# Walking Through a Minibinder Interface on an STAS/SEC14 Domain Protein

The target is an STAS/SEC14 domain-containing protein from Chloroflexota, and the binder is a 69-residue minibinder.

Target sequence: MQNFVEWATEEQNSLLYVFRGTWNWDEVEDTVIEGDLLMNEVMHPVNIILDIQNAGNLLGPGFLVHARRIFGVAHPNCSGRIVLIQADPTIHSVHTLLNRAFSPIFSQIDVYYADSYEEAARLLSHRNGHPNTY

Starting binder sequence: SIFALFLMRMNYPRILRYLRSLPLGELKARLQIFEDQHKKSKNNPDLYQLTKDMIEIVEKEVRISEAAQ

Modelled complex:
Amino acid sequence: MQNFVEWATEEQNSLLYVFRGTWNWDEVEDTVIEGDLLMNEVMHPVNIILDIQNAGNLLGPGFLVHARRIFGVAHPNCSGRIVLIQADPTIHSVHTLLNRAFSPIFSQIDVYYADSYEEAARLLSHRNGHPNTY
Amino acid sequence: SIFALFLMRMNYPRILRYLRSLPLGELKARLQIFEDQHKKSKNNPDLYQLTKDMIEIVEKEVRISEAAQ
């Protein structure tokens, strides 16, 4: 199994999702559900770091069915901030389309791009309007 | 990509509520956005599948809205 989720830092403020190689929908759904269980362990907003640089194409047949199965447990602790690790630039077109069609919803989702996990951690530690104490 | 899954999963209930709040003309405008993108996306598997699925969702909401008039 090349797919997993874990806390990115000891502060438990960001979850790292890693998807690699060939996968099936059950593996993806299990990983997403495990992430929700981890978010249940805390009482504060949780960011997402998503590493899919070596994952195959996910949006084959059945995407909507799988999204519907798990959307009812969309976790309230999700902050709406997502960092993508070394993402193909074409992935941005998905966010652009959704924002065009559903701007009241997707304008509230912050998407960041990082070249490494260390950069992702730095991006997430520097919040707008929050003094950086380090 | 898994990114699209995360975006849709996080927001699907909000998307449905938004579509159901729209008047018929605005629903048809969203349908047109997805239909136009779908035609242009044969070489982008992520957009191709996403727009196919969104067309199905929005078409259903259009039919419901038309029946209610």

Every structure and every effect on binding described here comes from prediction models; none has been measured in a laboratory.

## Helix 1, from position 3 to position 19

The first mutant carries two mutations on binder helix 1: L to V at position 5 and R to E at position 14. In the starting design, L5 sits among target residues W25, L58, F63 and A67, a largely hydrophobic group, while R14 rests against target I105. The mutant outperforms the starting design in silico and becomes the incumbent. V5 now touches target W25, F63 and F71, and E14 keeps its contact with I105. Valine is smaller than leucine but just as greasy, so it probably still suits this surface. The two mutations arrive together, so neither can be given the credit.

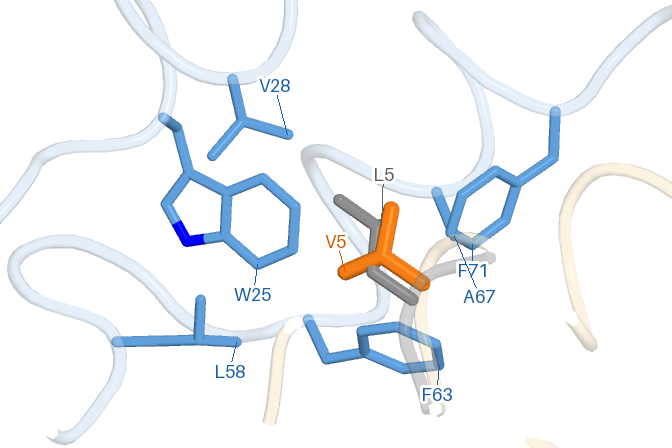
L to V at position 5, with the old side chain in gray, the new one in orange and target residues W25, V28, L58, F63, A67 and F71 in blue. In every panel, a dashed line is a polar contact in that particular model; only those that persist from model to model count as bonds in the text.

The next mutant changes F to K at position 3 and Y to D at position 12, both on helix 1. In the incumbent, F3 is surrounded by target L50, L84, I91, V94, H95 and V111, and Y12 lies against target F71. This mutant ranks worse than the incumbent in the predictions, so the incumbent stays. K3 has no lasting contact with the target, D12 forms a salt bridge with target R69, and the binder is predicted to sit differently. A likely reason is that a charged lysine is a poor replacement for an aromatic ring among hydrophobic residues, and the new salt bridge does not make up for it. The pair was not separated, so this remains tentative.

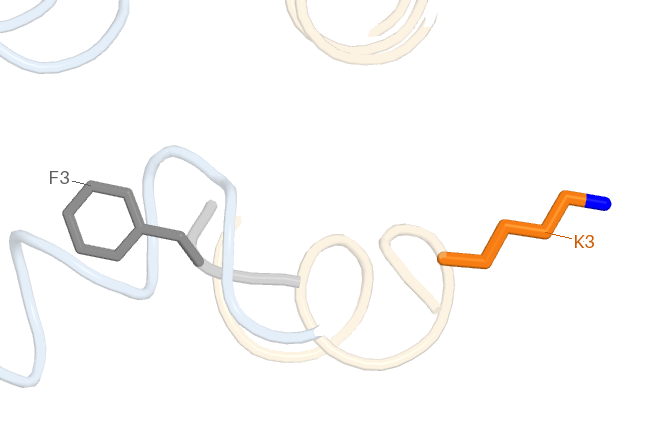
F to K at position 3, with the old binder laid onto the new pose and no target residue close enough to be drawn.

Another double mutant replaces M with S at position 8 and L with A at position 19. M8 packs against target F63 and F71 near the middle of helix 1, and L19 reaches target F102 further along. The mutant is a far poorer predicted binder than the incumbent, which is kept. S8 is left with a hydrogen bond between its own backbone and that of target A74, while A19 has no steady contact at all. The pose also shifts, and F3 loses its contacts with target H95 and V111. Both mutations remove hydrophobic bulk, which probably weakens the modelled packing, though the share of each is unknown.

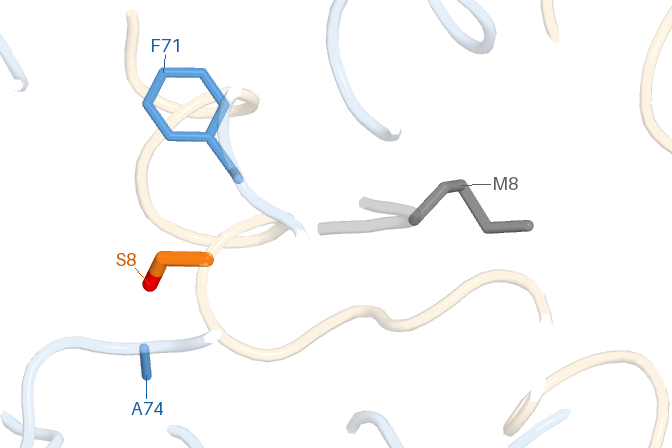
M to S at position 8, with the old binder laid onto the new pose and target residues F71 and A74 drawn.

## Where helices 1 and 3 meet the target

Here N becomes F at position 11 on helix 1, and I becomes M at position 57 on helix 3. N11 already lies against target I105, F106 and I109, and I57 touches target F63 and L64. The modelled interaction gets stronger, and this mutant is the new incumbent. F11 keeps all three of the old contacts and adds target Q108; M57 holds on to L64 and exchanges F63 for F102. Phenylalanine offers more hydrophobic surface than asparagine to a mostly hydrophobic patch, which plausibly helps, although the change at position 57 may contribute too. The backbones of R9 and M10 also gain hydrogen bonds to the backbones of target G72 and A74.

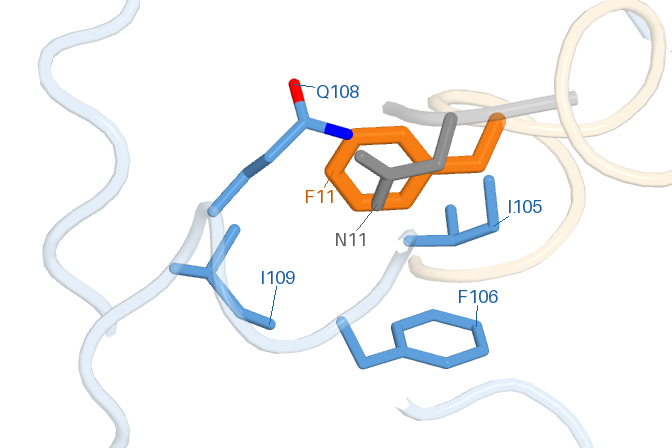
N to F at position 11, with target residues I105, F106, Q108 and I109 drawn.

Position 14 is then revisited alone, with E changed to L. E14 packs against target I105, a hydrophobic residue, so a greasy side chain might look like a natural match. In silico, the mutant underperforms the incumbent and is not carried forward. L14 makes the same contact with I105. Elsewhere, F6 loses target F19 and M57 loses target F102. These contacts don't really explain the result; they show only that touching a hydrophobic residue is not enough to make leucine the better choice.

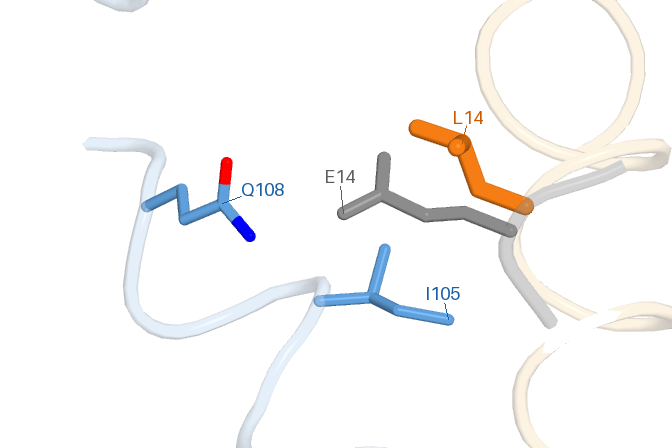
E to L at position 14, with target residues I105 and Q108 drawn.

The following mutant combines M to N at position 8 with Q to R at position 49 on helix 3. M8 again packs on target F63 and F71, whereas Q49 makes only a glancing contact with target G62. By the score, this mutant is far inferior, and the incumbent stands. N8 has no steady contact with the target, and R49 merely grazes P61. The backbone hydrogen bonds from R9 to G72 and from M10 to A74 disappear as well. A polar asparagine probably fits this hydrophobic spot poorly, in line with the earlier serine mutant, but both of those tests included a second mutation.

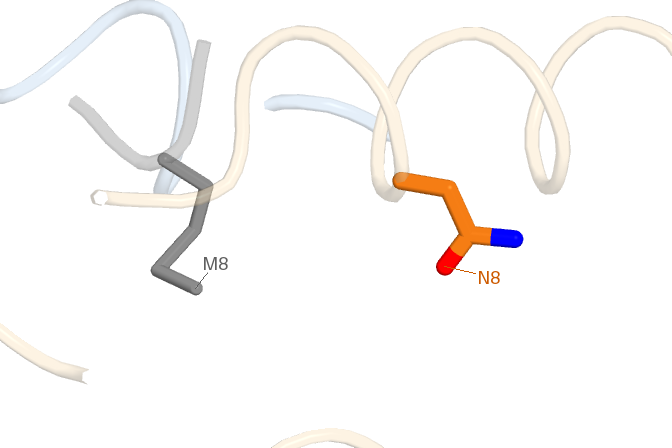
M to N at position 8, with the old binder laid onto the new pose and no target residue close enough to be drawn.

## The first turns of helix 1

A single mutation now changes A to V at position 4. A4 is a small residue that only brushes target V94. The modelled interaction becomes much weaker, so the incumbent is retained. V4 actually gains local contact, packing on target F63 and V94, yet the backbone hydrogen bonds to G72 and A74 are lost and M54 on helix 3 lets go of F63. One reading is that the extra bulk leaves too little room here and disturbs the fit of the surrounding residues.

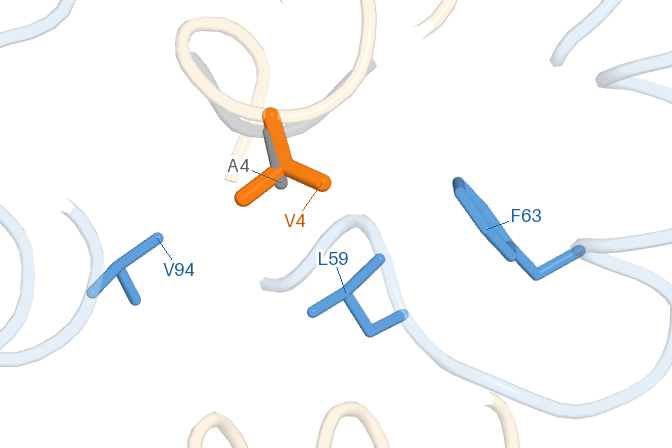
A to V at position 4, with target residues L59, F63 and V94 drawn.

Next, R becomes E at position 9. R9 is one of the busiest residues in the incumbent. It packs on target V32, I70 and F71, forms a salt bridge with target D36, and its side chain makes hydrogen bonds to the backbone of I70 and V73. Its own backbone also bonds to that of G72. The mutant ranks far worse in the predictions and is dropped. E9 turns up beside target W25 and E29, and the salt bridge to D36 is gone. The likely problem is charge: glutamate carries the same negative charge as nearby E29, so the two should repel.

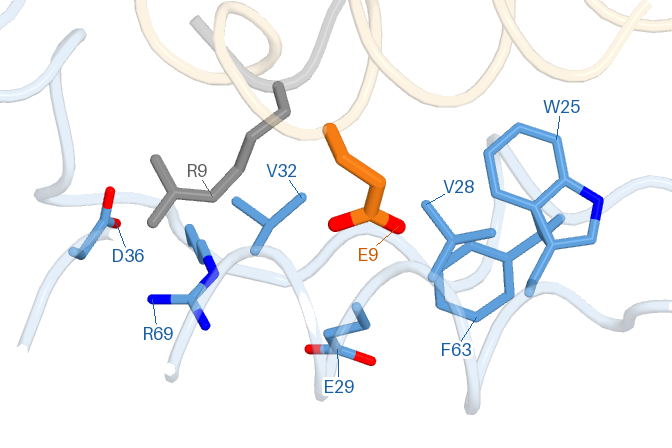
R to E at position 9, with target residues W25, V28, E29, V32, D36, F63 and R69 drawn.

## The loop before helix 3 and the middle of helix 1

In the loop leading into helix 3, N is changed to Y at position 44. N44 makes a hydrogen bond to target T90. The result is a much poorer predicted binder, and the incumbent remains in place. Locally, Y44 looks well occupied: it has hydrogen bonds to the backbone of T90 and to S93, and it packs on S93 and V94. Farther away, however, F3 loses H95, M8 loses F63, and the R9 backbone loses its bond to G72. Tyrosine is much larger than asparagine, so its bulk may cost more across the interface than its new contacts return.

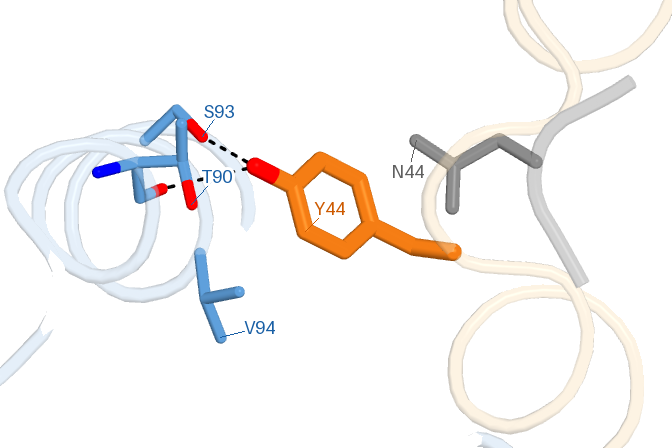
N to Y at position 44, with the old binder laid onto the new pose and target residues T90, S93 and V94 drawn.

This double mutant has M to E at position 10 on helix 1 and L to T at position 47 on helix 3. M10 packs on target A74 and shares a backbone hydrogen bond with it, while L47 lies against target S93 and V94. In silico, the pair falls far short of the incumbent. E10 makes only slight contact with target A74, C78 and G80, and T47 only skims S93. A negative charge is probably unwelcome where methionine had offered a flexible, hydrophobic side chain. The smaller, more polar threonine may also do harm, and this mutant cannot tell the two apart.

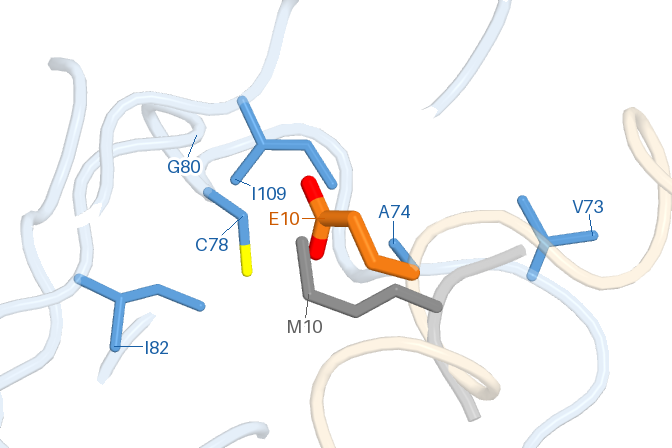
M to E at position 10, with target residues V73, A74, C78, G80, I82 and I109 drawn.

Position 9 comes up again, this time with R changed to G. The incumbent's R9 still has its salt bridge to target D36, its packing on V32, I70 and F71, and its hydrogen bonds, all of which depend on the side chain except the backbone bond to G72. The mutant is superior by the score and takes over as incumbent. G9 makes only light contact with target A67, R68, F71, G72 and V73. Nearby, V5 gains A67, F6 gains F71 and M8 gains L64, while F11 loses F106 and Y12 loses F71. With no side chain at position 9, neighboring hydrophobic residues may settle better against the target. That is an inference, since a count of lost interactions alone would suggest the opposite result.

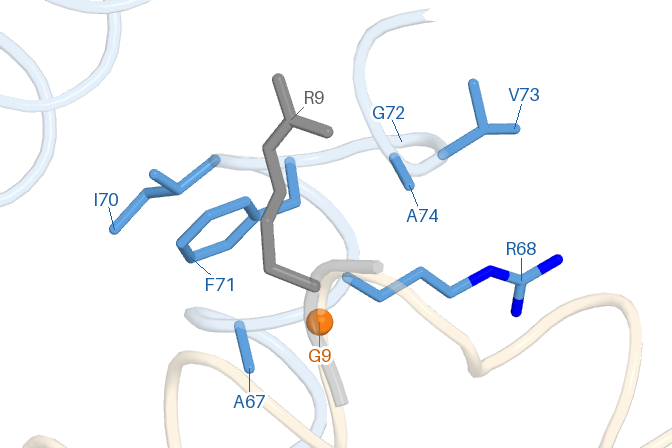
R to G at position 9, with target residues A67, R68, I70, F71, G72, V73 and A74 drawn.

Two alanines come next, F to A at position 11 and E to A at position 14. F11 packs on target I105 and I109, and E14 on I105. The mutant ranks worse than the incumbent in the predictions and goes no further. A11 now touches F106 instead, and A14 still meets I105. M10 also loses its contact with target I48 and its backbone hydrogen bond to A74. Alanine gives up the broad aromatic surface of phenylalanine, a plausible cause, but the change at position 14 may matter as well.

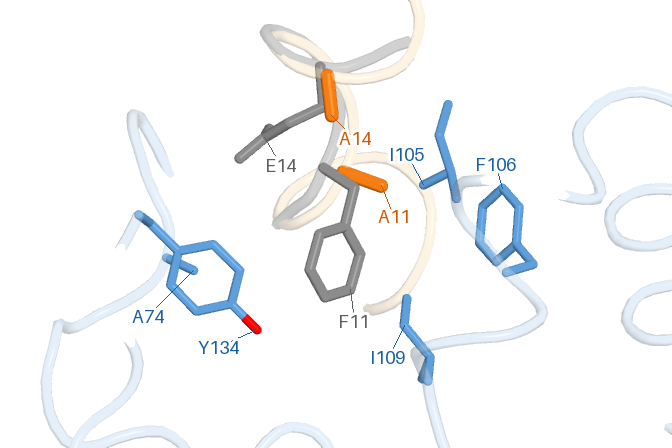
F to A at position 11 and E to A at position 14, with target residues A74, I105, F106, I109 and Y134 drawn.

## Helix 2 and the residues around it

On helix 2, R is changed to Q at position 30. The side chain of R30 makes a hydrogen bond to the backbone of target A101 and also packs on that residue. The modelled interaction gets weaker, and the incumbent holds. Q30 keeps the hydrogen bond but not the packing, and N44 loses its bond to T90. Glutamine is shorter than arginine and uncharged, and either difference could contribute.

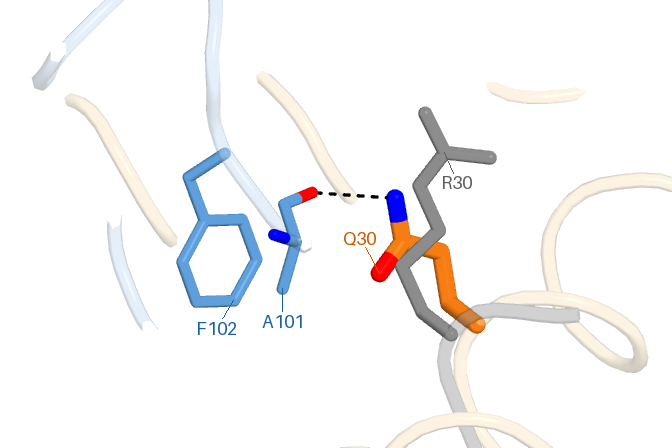
R to Q at position 30, with target residues A101 and F102 drawn.

Back on helix 1, M becomes K at position 10, with no other mutation. M10 now packs on target I48, F71, A74 and C78, and keeps its backbone hydrogen bond to A74. The change makes a far poorer predicted binder, so it is not adopted. K10 only grazes F71 and A74, F3 loses L50 and V94, and F6 loses Y17. Lysine is long enough to reach, but its positive charge is probably out of place among these mostly hydrophobic neighbors.

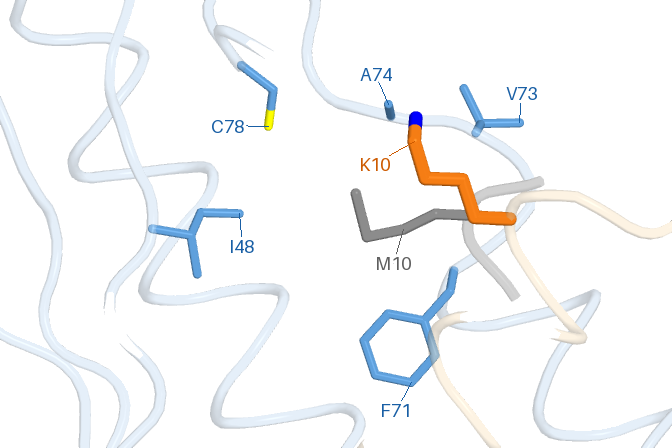
M to K at position 10, with target residues I48, F71, V73, A74 and C78 drawn.

The next pair is I to Y at position 2, near the start of helix 1, and D to E at position 53 on helix 3. I2 packs on target F19, W23 and I52. The side chain of D53 makes a hydrogen bond to the backbone of target F63 and packs on the same residue. This mutant underperforms the incumbent by a wide margin in silico. Y2 touches F19, I52, A55 and L58, and E53 moves its hydrogen bond to the backbone of G62 while still packing on F63. Meanwhile, F3 loses L50, V5 loses A67 and F6 loses Y17. Both new side chains are larger, which may upset a close fit, but the blame cannot be divided.

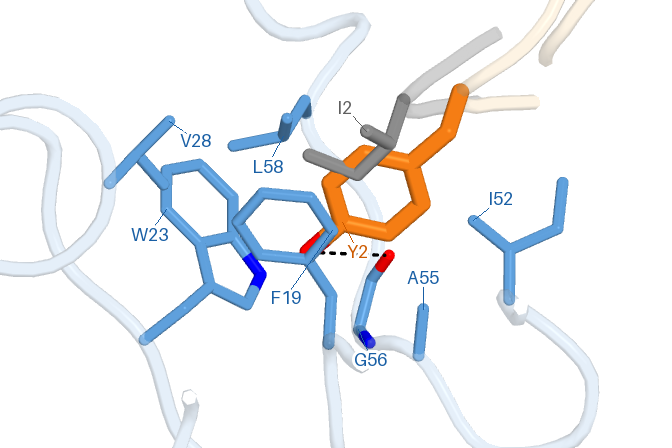
I to Y at position 2, with target residues F19, W23, V28, I52, A55, G56 and L58 drawn.

At position 30, R is now changed to K. As before, R30 bonds to the backbone of target A101 and packs on it. The predictions place this mutant level with the incumbent, which is kept. K30 retains both the hydrogen bond and the packing. Lysine is also long and positively charged, so it probably does much the same job.

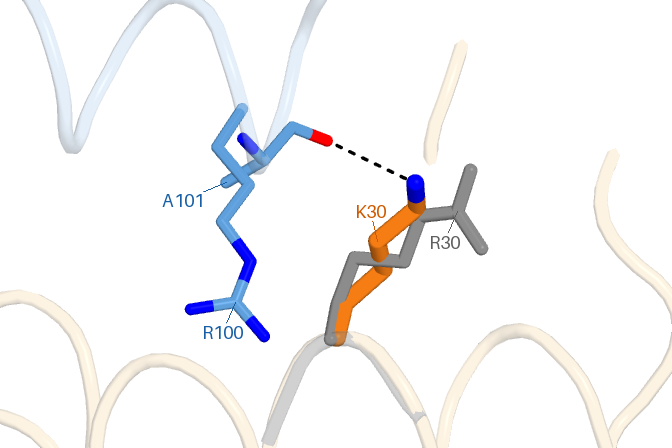
R to K at position 30, with target residues R100 and A101 drawn.

One more double mutant has A to N at position 4 and F to I at position 34 on helix 2. A4 lightly touches target L59, F63 and V94, while F34 packs on L97, A101 and F102. The mutant is inferior by the score, and the incumbent is unchanged. N4 packs more fully on the same three residues, but I34 keeps only A101, and neighboring I33 loses its own contact with A101. Isoleucine lacks the aromatic ring that spanned all three target residues, a likely part of the loss, although N4 could also contribute.

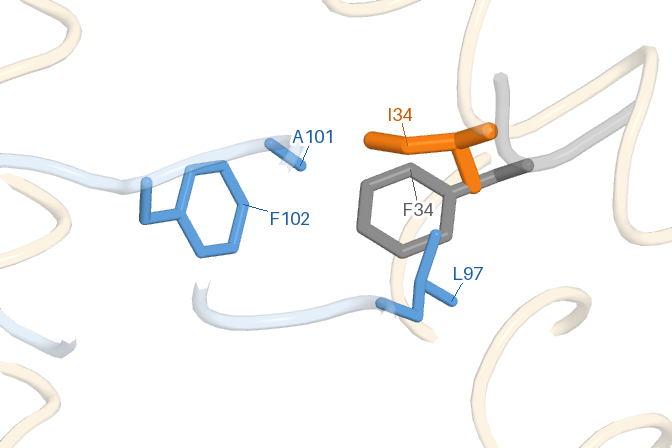
F to I at position 34, with target residues L97, A101 and F102 drawn.

## The best design

The best design is the mutant that introduced G9. Compared with the starting binder it carries five mutations, V5, G9, F11, E14 and M57, and it is predicted to be far better.

Final binder sequence: SIFAVFLMGMFYPEILRYLRSLPLGELKARLQIFEDQHKKSKNNPDLYQLTKDMIEMVEKEVRISEAAQ

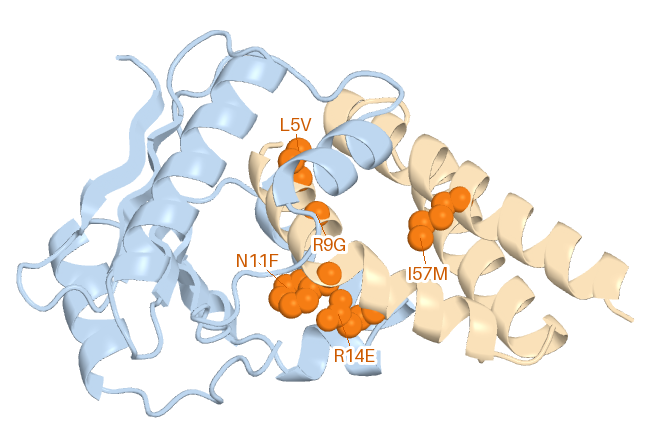
The whole final complex, with the target in pale blue, the binder in pale orange and the side chains that differ from the start shown as orange spheres.

## What this target wants from a binder

The predictions favor a first helix that presents a continuous hydrophobic face to the target. The clearest evidence is at position 10, where lysine alone is far worse than methionine, and glutamate also fails as part of a pair. Position 8 appears to want methionine rather than a small polar residue, and position 3 an aromatic ring rather than a charge, though those tests all included second mutations. Phenylalanine at position 11 looks favorable against target I105 and I109, with the same caution.

Size matters as much as greasiness. Position 4 should stay small: valine alone is much worse despite its added contacts, and asparagine does not help in its pair. Valine at position 5 belongs to a successful pair, while tyrosine at position 2 belongs to an unsuccessful one. At position 9, glycine is preferred to arginine, and glutamate should be avoided near the target's acidic E29 and D36. At position 14, glutamate is favored over leucine, for reasons the contacts leave open.

On helix 2, position 30 calls for a long, positively charged side chain that can reach the backbone of target A101; arginine and lysine serve equally well, and glutamine less so. Phenylalanine at position 34 is probably worth keeping against L97, A101 and F102. In the loop before helix 3, the modest N44 is favored over a bulky tyrosine. The broader lesson is to judge a mutation by the whole predicted interface, because new contacts at one position can come with losses elsewhere.